The surface covered by this antibody Fv is a patchwork of helices and loops on mL67 (mhr1), a large ribosomal subunit protein from Schizosaccharomyces pombe. A lysine-rich stretch lies mainly under the light chain, while a helix bearing both polar and hydrophobic side chains faces the heavy chain.

Target sequence: MLEKNKYLYIFRHIQTNQVLLSQGNVLKKTALFQLPYPLQKPVAPNGMRPAKLRKDHWVPLLKVEFPNESMFQSVFMQLLNYRKYRSVQPLTSDLLKLPIPVRRRKIMRQEVPNTIADLADILNKEKFPENSVRLQLSDKSDSEYADWPPSVQIDSEEIKLSRGFREKTTVDEAR

Starting antibody: VH: QVQLVQSGSELKKPGASVKVSCKASGYTFRSKGMNWVRQAPGQGLEWMGWINTYSGDPTYAQGFTGRFVFSLDTSVSTAYLQISSLKAEDTAVYYCARGPYLSYFDYWGQGTLVTVSS VL: DIQLTQSPSFLSASVGDRVTITCRASQDISSYLAWYQQKPGKAPKLLIKDASRLESGVPSRFSGSGSGTEFTLTISSLQPEDFATYYCQQLYEFPTFGGGTKVEIK

Predicted starting complex, target first:
Amino acid sequence: MLEKNKYLYIFRHIQTNQVLLSQGNVLKKTALFQLPYPLQKPVAPNGMRPAKLRKDHWVPLLKVEFPNESMFQSVFMQLLNYRKYRSVQPLTSDLLKLPIPVRRRKIMRQEVPNTIADLADILNKEKFPENSVRLQLSDKSDSEYADWPPSVQIDSEEIKLSRGFREKTTVDEAR
Amino acid sequence: QVQLVQSGSELKKPGASVKVSCKASGYTFRSKGMNWVRQAPGQGLEWMGWINTYSGDPTYAQGFTGRFVFSLDTSVSTAYLQISSLKAEDTAVYYCARGPYLSYFDYWGQGTLVTVSS
Amino acid sequence: DIQLTQSPSFLSASVGDRVTITCRASQDISSYLAWYQQKPGKAPKLLIKDASRLESGVPSRFSGSGSGTEFTLTISSLQPEDFATYYCQQLYEFPTFGGGTKVEIK
Repeated sequence: MLEKNKYLYIFRHIQTNQVLLSQGNVLKKTALFQLPYPLQKPVAPNGMRPAKLRKDHWVPLLKVEFPNESMFQSVFMQLLNYRKYRSVQPLTSDLLKLPIPVRRRKIMRQEVPNTIADLADILNKEKFPENSVRLQLSDKSDSEYADWPPSVQIDSEEIKLSRGFREKTTVDEAR
Repeated sequence: QVQLVQSGSELKKPGASVKVSCKASGYTFRSKGMNWVRQAPGQGLEWMGWINTYSGDPTYAQGFTGRFVFSLDTSVSTAYLQISSLKAEDTAVYYCARGPYLSYFDYWGQGTLVTVSS
Repeated sequence: DIQLTQSPSFLSASVGDRVTITCRASQDISSYLAWYQQKPGKAPKLLIKDASRLESGVPSRFSGSGSGTEFTLTISSLQPEDFATYYCQQLYEFPTFGGGTKVEIK
């Protein structure tokens, strides 16, 4: 019995364009720890609380189908590391001149192109078989942020689900 | 075949330190996270945290941010748990367990019993 | 913090019985739940991932179901080797375990 291929899911924030990487088609709360600047931090009397995950604020950016789980996990771990490595690099003098809120917005606007470029860089360095990795984007023009290796087949159809990677009724979750 | 082999049981006095090793084999060490789980005698499982085997960055559960240190030696595919200033309540079996990033634990070490008694 | 409540905490059953163990989460965790079996003196063993996906090598008499806040592990016909403690684990946030369900021979 053949095991199903493993998918990488990447979400984009509808307002800030920040990016979250996911192992499943539904975001976990722990995905928010990927963000260097949490979008919302509740203040509690005893201190620390994680930001609330607003699932309606995160929309599909892309998904990638790998031949097997091992290849998926390797790429996923490398992507997380690229993002962390970038986050600890010295800021340019041009960025340092900006007020902190403006600086953060400029950095966040680069997350989509940076993540796509990082994915492509990893896939170019990995020696996957030709056409073994299927990439599907919500906006096909985003593929232009990178040069893709022969291992990547870009799906001709865009992701059409505006609320996530799975079908969902229009009924909102009760609160 | 995937295997996690931990160092042997330890008997320690309060105030001492212990370093538990977890040697991995049968897979690409840096492709899976390494988790640490504590089980006190007769008690349930308690997640202590994990270490990203690609970057070396540890994450500690609440309550494990002080005396507990996770580390790696990637050249020998080994993860370590160090506990300093041992207390009697640290008496437990300590497991390493691998898994996808912050996900289920598909393979476990055999456990290391650490006993702390005066 | 997500609380996992397993019930029952203890049950006594005979070989051949159908056994159902429940795990309730204090908030919606989607399908981010795993089940483990632990025999005395041994490490836990993964049985079920993603609430219902059977791990390779696990007998088909084990099954998992549920999503959101209510989850079950079912053993359709209990075998002698199934007498163990079973733990659920949520994975929606940092992995935490339920309190366990001990299944003993009647």

Every structure here is modelled, and each effect on binding comes from a calculation on the interface rather than from an experiment. Residues are numbered sequentially along each chain, not by an antibody scheme. Each variant is made from, and compared with, the best design so far, called the incumbent.

What happens with light-chain L91->Y, which replaces a CDR-L3 leucine that only grazes target K28?

Result: Predicted binding is about the same, and the starting design remains the incumbent. The model cannot place this variant with confidence, so what the tyrosine touches is uncertain.

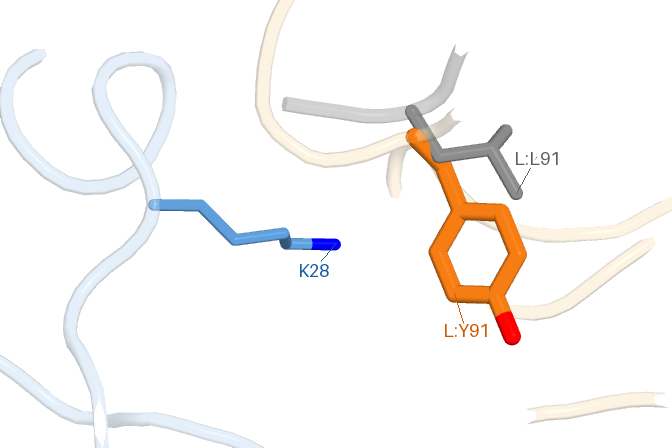
Light-chain L91->Y is shown beside target K28, with the old side chain in gray, the new one in orange and the target in blue. These views use one predicted model apiece and draw its polar contacts as dashes; the text goes by what most predictions agree on, which may be fewer bonds.

Heavy-chain K32, in CDR-H1, makes only glancing contact with target E69, Q73 and M77. How does K32->W fare?

Result: Predicted affinity rises sharply, and this variant becomes the incumbent. The tryptophan packs against target E69 and Q73. Its broad ring probably supplies a contact surface that the slender lysine lacks, and it avoids the cost of partly burying a charge. The gain comes even though heavy-chain D106 now lies near the like charge of target E69.

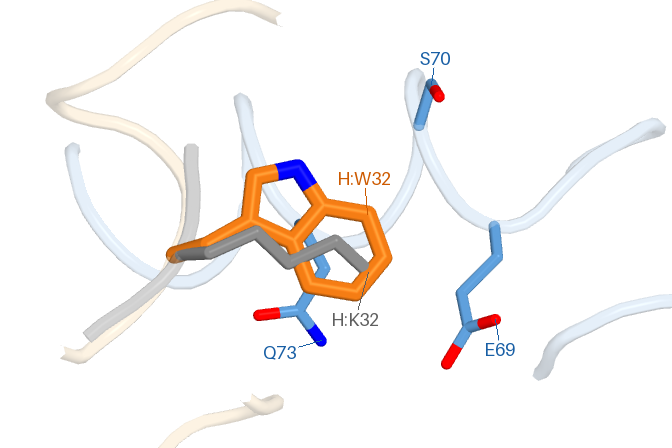
Heavy-chain K32->W is shown with target E69, S70 and Q73.

In CDR-H2, heavy-chain Y54 rests against target M77, Q78 and N81. What does Y54->S do?

Result: The variant performs about like the incumbent in silico, so tyrosine stays. Serine gives up the ring's packing and forms a hydrogen bond to target N81. That bond, along with new contacts elsewhere such as heavy-chain Y101 against target Q23, may offset the lost surface.

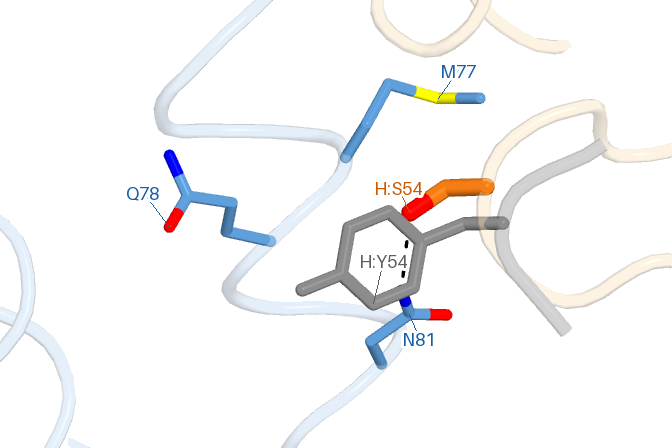
Heavy-chain Y54->S is shown with target M77, Q78 and N81.

Light-chain E93, in CDR-L3, lies against target K29 and forms a salt bridge with it. What follows from E93->S?

Result: This is a large predicted loss, and the change is not kept. No reliable bound arrangement emerges, so the serine's contacts cannot be read. A likely cause is that a short, neutral side chain cannot replace the charge pairing with target K29.

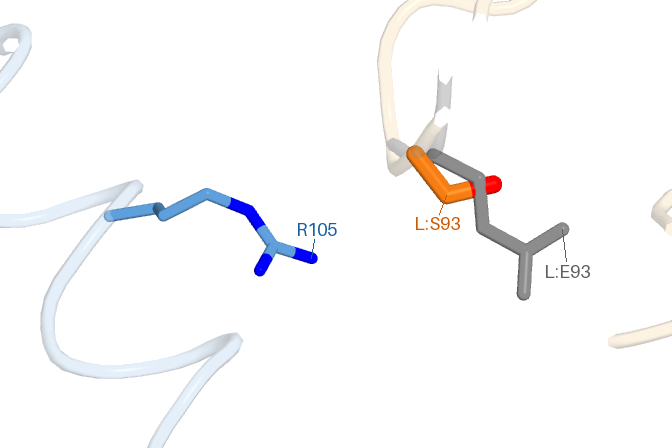
Light-chain E93->S is shown with target R105, with the old binder overlaid on the new pose.

How does light-chain E93->Y compare, putting an aromatic ring in place of the same glutamate that pairs with target K29?

Result: The variant is far less likely to bind, by the model, and the incumbent stands. Its placement on the target is again uncertain. Since a small and a large neutral residue both fare badly, the missing negative charge is a more plausible explanation than size.

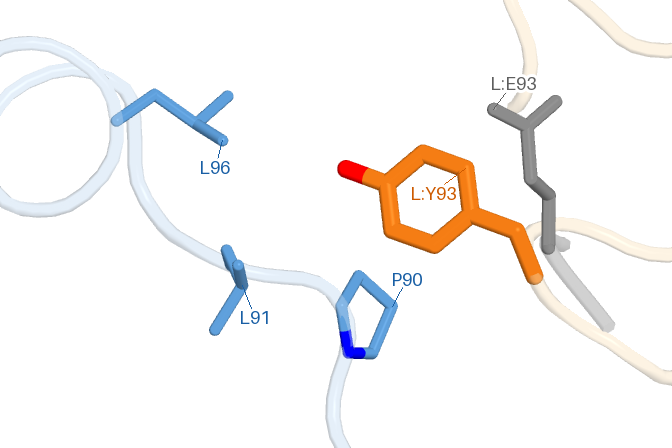
Light-chain E93->Y is shown with target P90, L91 and L96, with the old binder overlaid on the new pose.

What about light-chain E93->D, which shortens the side chain bridging to target K29 by one carbon?

Result: The change is predicted to improve binding slightly, and it is carried forward. Aspartate preserves both the packing and the salt bridge with target K29, supporting the idea that charge is what counts here. Elsewhere, heavy-chain framework residue T65 comes against target N46. A shorter side chain may lose less freedom on binding, though the contacts do not settle the source of this small edge.

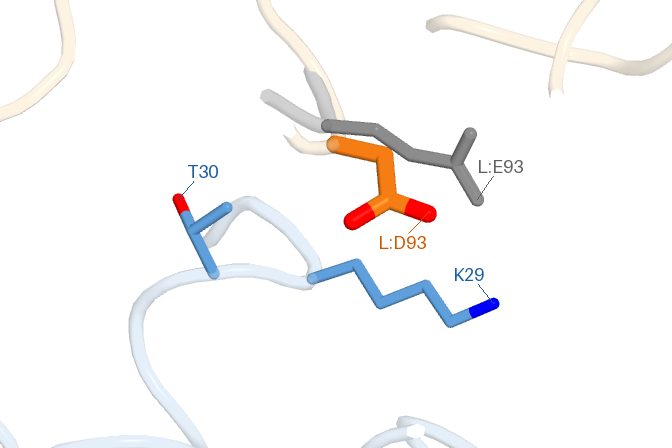
Light-chain E93->D is shown with target K29 and T30.

Heavy-chain L102, in CDR-H3, makes a backbone hydrogen bond to target K28 and leans on target T30. What is the effect of L102->N?

Result: Predicted affinity falls, so leucine is retained. Asparagine keeps the backbone bond but loses the contact with target T30, which suggests that a nonpolar side chain suits the threonine's methyl group better than an amide does. Other shifts may contribute: heavy-chain Y104 switches its hydrogen bond from target E69 to target N5, and light-chain L91 loses its backbone bond to target K28.

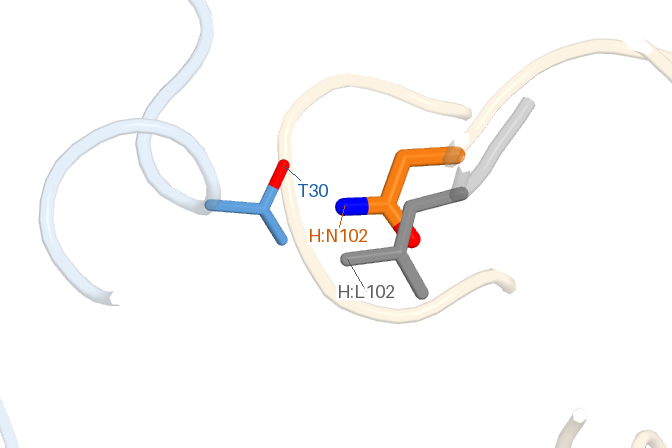
Heavy-chain L102->N is shown with target T30.

In the incumbent, light-chain L91 forms a hydrogen bond to target K28 through its backbone. How does L91->N perform?

Result: There is no appreciable predicted gain or loss, and the incumbent is unchanged. Asparagine retains the backbone bond and adds a side-chain hydrogen bond to target K28. Meanwhile, light-chain Y32 stops packing against target V26, as does light-chain Y92 against target K55. These effects may cancel, and a new hydrogen bond often yields little when it merely replaces one to water.

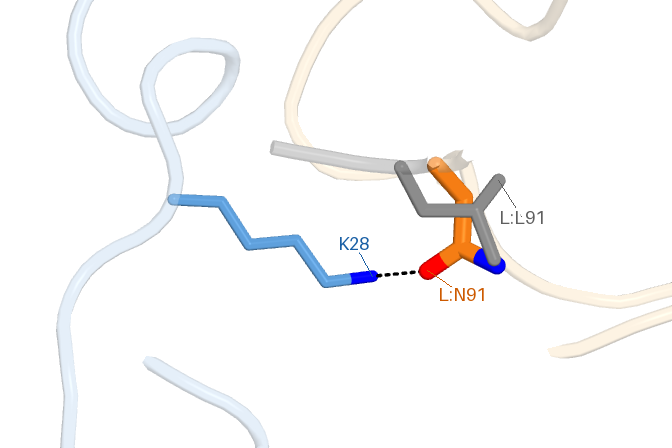
Light-chain L91->N is shown with target K28.

Heavy-chain W32 lies across target E69 and Q73. What happens with W32->R?

Result: The variant underperforms in silico by a wide margin, and tryptophan stays. Arginine contacts target Q73 but neither packs against target E69 nor forms a salt bridge with it. Neighbouring heavy-chain S31 also loses its hold on target Q73 and S74. With both lysine and arginine far behind tryptophan, this site appears to favor a broad, uncharged ring despite the nearby acid.

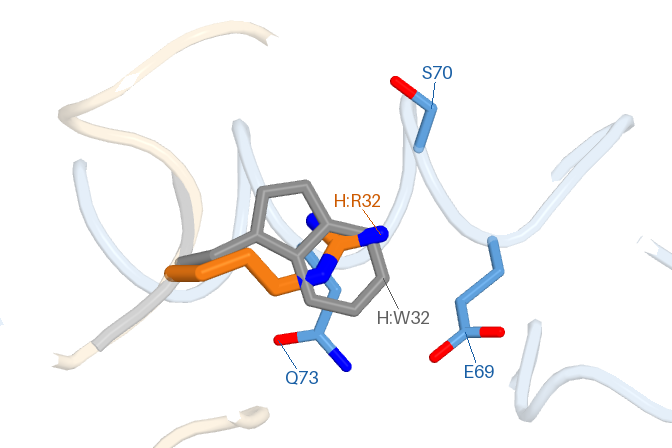
Heavy-chain W32->R is shown with target E69, S70 and Q73.

What does light-chain L91->D do, placing an acid where leucine offers target K28 a backbone hydrogen bond?

Result: A slight predicted gain makes this variant the new incumbent. Aspartate forms a salt bridge with target K28 in place of the backbone bond. Tyrosine and the similarly sized asparagine make little difference at this position, so the negative charge is the likely source of the benefit.

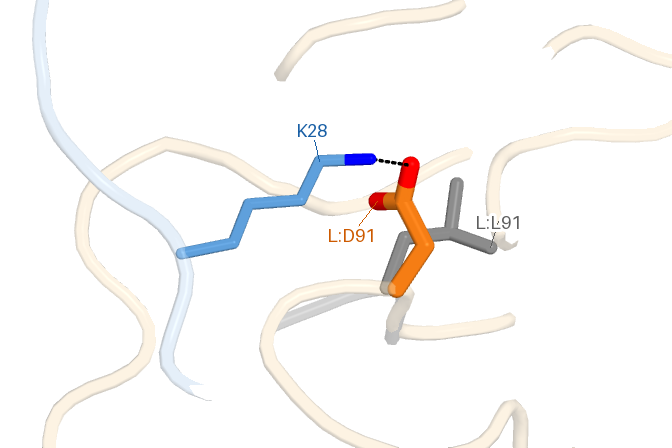
Light-chain L91->D is shown with target K28.

Heavy-chain Y101, in CDR-H3, nestles against target F76 and L80 and makes a backbone hydrogen bond to target Q23. How does Y101->Q fare?

Result: The change is predicted to impair binding and is set aside. Glutamine still touches target L80, but the contact with F76 and the backbone bond to Q23 are gone. New interactions, including a hydrogen bond from heavy-chain S103 to target Q23, do not make up the difference. An aromatic ring probably covers this hydrophobic patch better than a flexible, polar side chain.

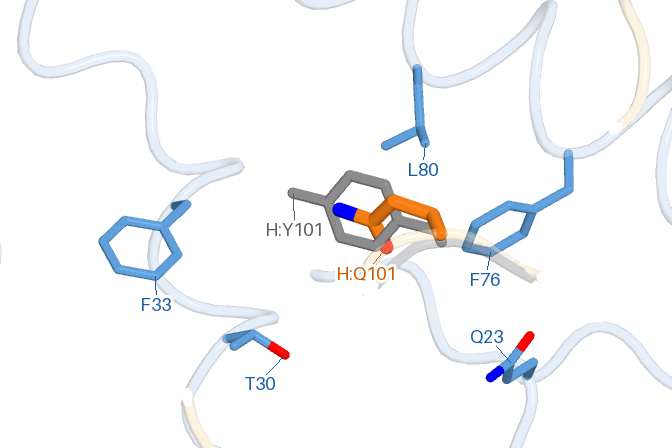
Heavy-chain Y101->Q is shown with target Q23, T30, F33, F76 and L80.

Light-chain K49 is a framework residue with no consistent contact on the target. What comes of K49->Y?

Result: Predicted affinity holds about level, and lysine remains. Tyrosine reaches target K4, while heavy-chain T59 meets target V43 and heavy-chain Y60 and T65 meet target P45. These added contacts bring no clear benefit, perhaps because they lie at the rim of the interface.

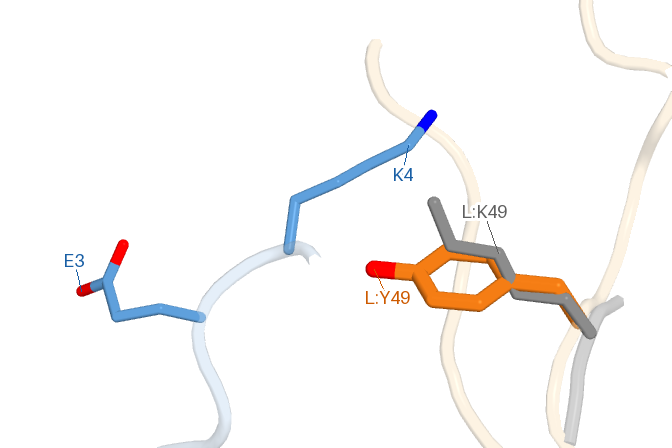
Light-chain K49->Y is shown with target E3 and K4.

Light-chain Y92, in CDR-L3, sits against target K28, K29 and K55, and its backbone forms hydrogen bonds with the backbone of target K29 and T30. What is the effect of Y92->W?

Result: By the model, the variant is about as likely to bind as the incumbent, which keeps its place. Tryptophan reproduces both the packing and the backbone bonds. Either ring seems able to lie along the hydrocarbon portions of these lysines, with no evident reward for the larger one.

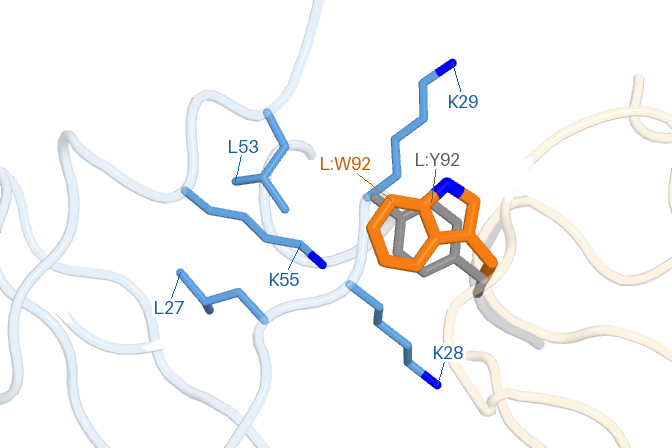
Light-chain Y92->W is shown with target L27, K28, K29, L53 and K55.

How does light-chain K49->H perform, replacing the framework lysine that has no stable partner on the target?

Result: Predicted binding is essentially unchanged, and the change is not adopted. Histidine likewise makes no lasting contact with the target. Elsewhere, heavy-chain T59 gains contact with target P42 as heavy-chain T65 leaves target N46. Since lysine, tyrosine and histidine perform alike, this position appears to contribute little.

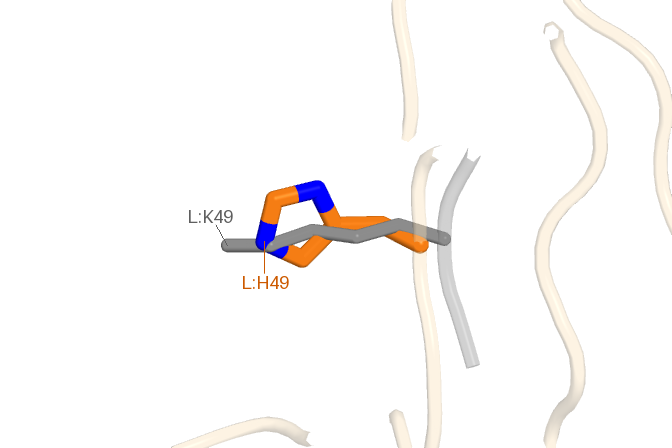
Light-chain K49->H is shown, with no target residue near enough to be drawn.

The best design overall carries heavy-chain K32->W together with light-chain E93->D and L91->D. It far outperforms the starting antibody in silico, with the tryptophan providing the largest step, and its interface is modelled with confidence.

Final antibody: VH: QVQLVQSGSELKKPGASVKVSCKASGYTFRSWGMNWVRQAPGQGLEWMGWINTYSGDPTYAQGFTGRFVFSLDTSVSTAYLQISSLKAEDTAVYYCARGPYLSYFDYWGQGTLVTVSS VL: DIQLTQSPSFLSASVGDRVTITCRASQDISSYLAWYQQKPGKAPKLLIKDASRLESGVPSRFSGSGSGTEFTLTISSLQPEDFATYYCQQDYDFPTFGGGTKVEIK

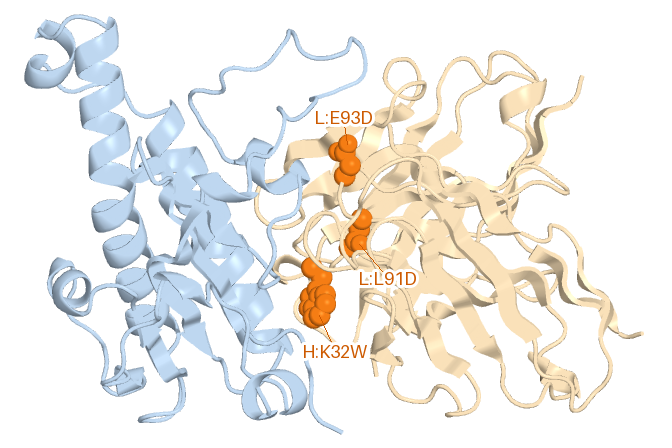
The whole final complex is shown with the target in pale blue, the binder in pale orange and the side chains that differ from the start as orange spheres.

Along the target helix that faces the heavy chain, the predictions favor aromatic packing: tryptophan at heavy-chain 32 against target E69 and Q73, and tyrosine at heavy-chain 101 against target F76 and L80. Beside these, they favor nonpolar leucine at heavy-chain 102 against target T30.

On the lysine-rich stretch, they favor acids flanking an aromatic residue. Light-chain 93 needs a negative charge for target K29, with aspartate slightly ahead of glutamate, and aspartate at light-chain 91 adds a small predicted gain opposite target K28. Between them, light-chain 92 accepts tyrosine or tryptophan. Heavy-chain 54 and light-chain 49 tolerate the alternatives tried. In the model, heavy-chain D57 also pairs with target K84, light-chain Y32 covers target V26 and K28, and light-chain F94 covers target T30, F33 and M48, but no variant tests their importance.

The predictions weigh most heavily against a neutral residue at light-chain 93 or a positive one at heavy-chain 32, and they also disfavor polar amides at heavy-chain 101 and 102.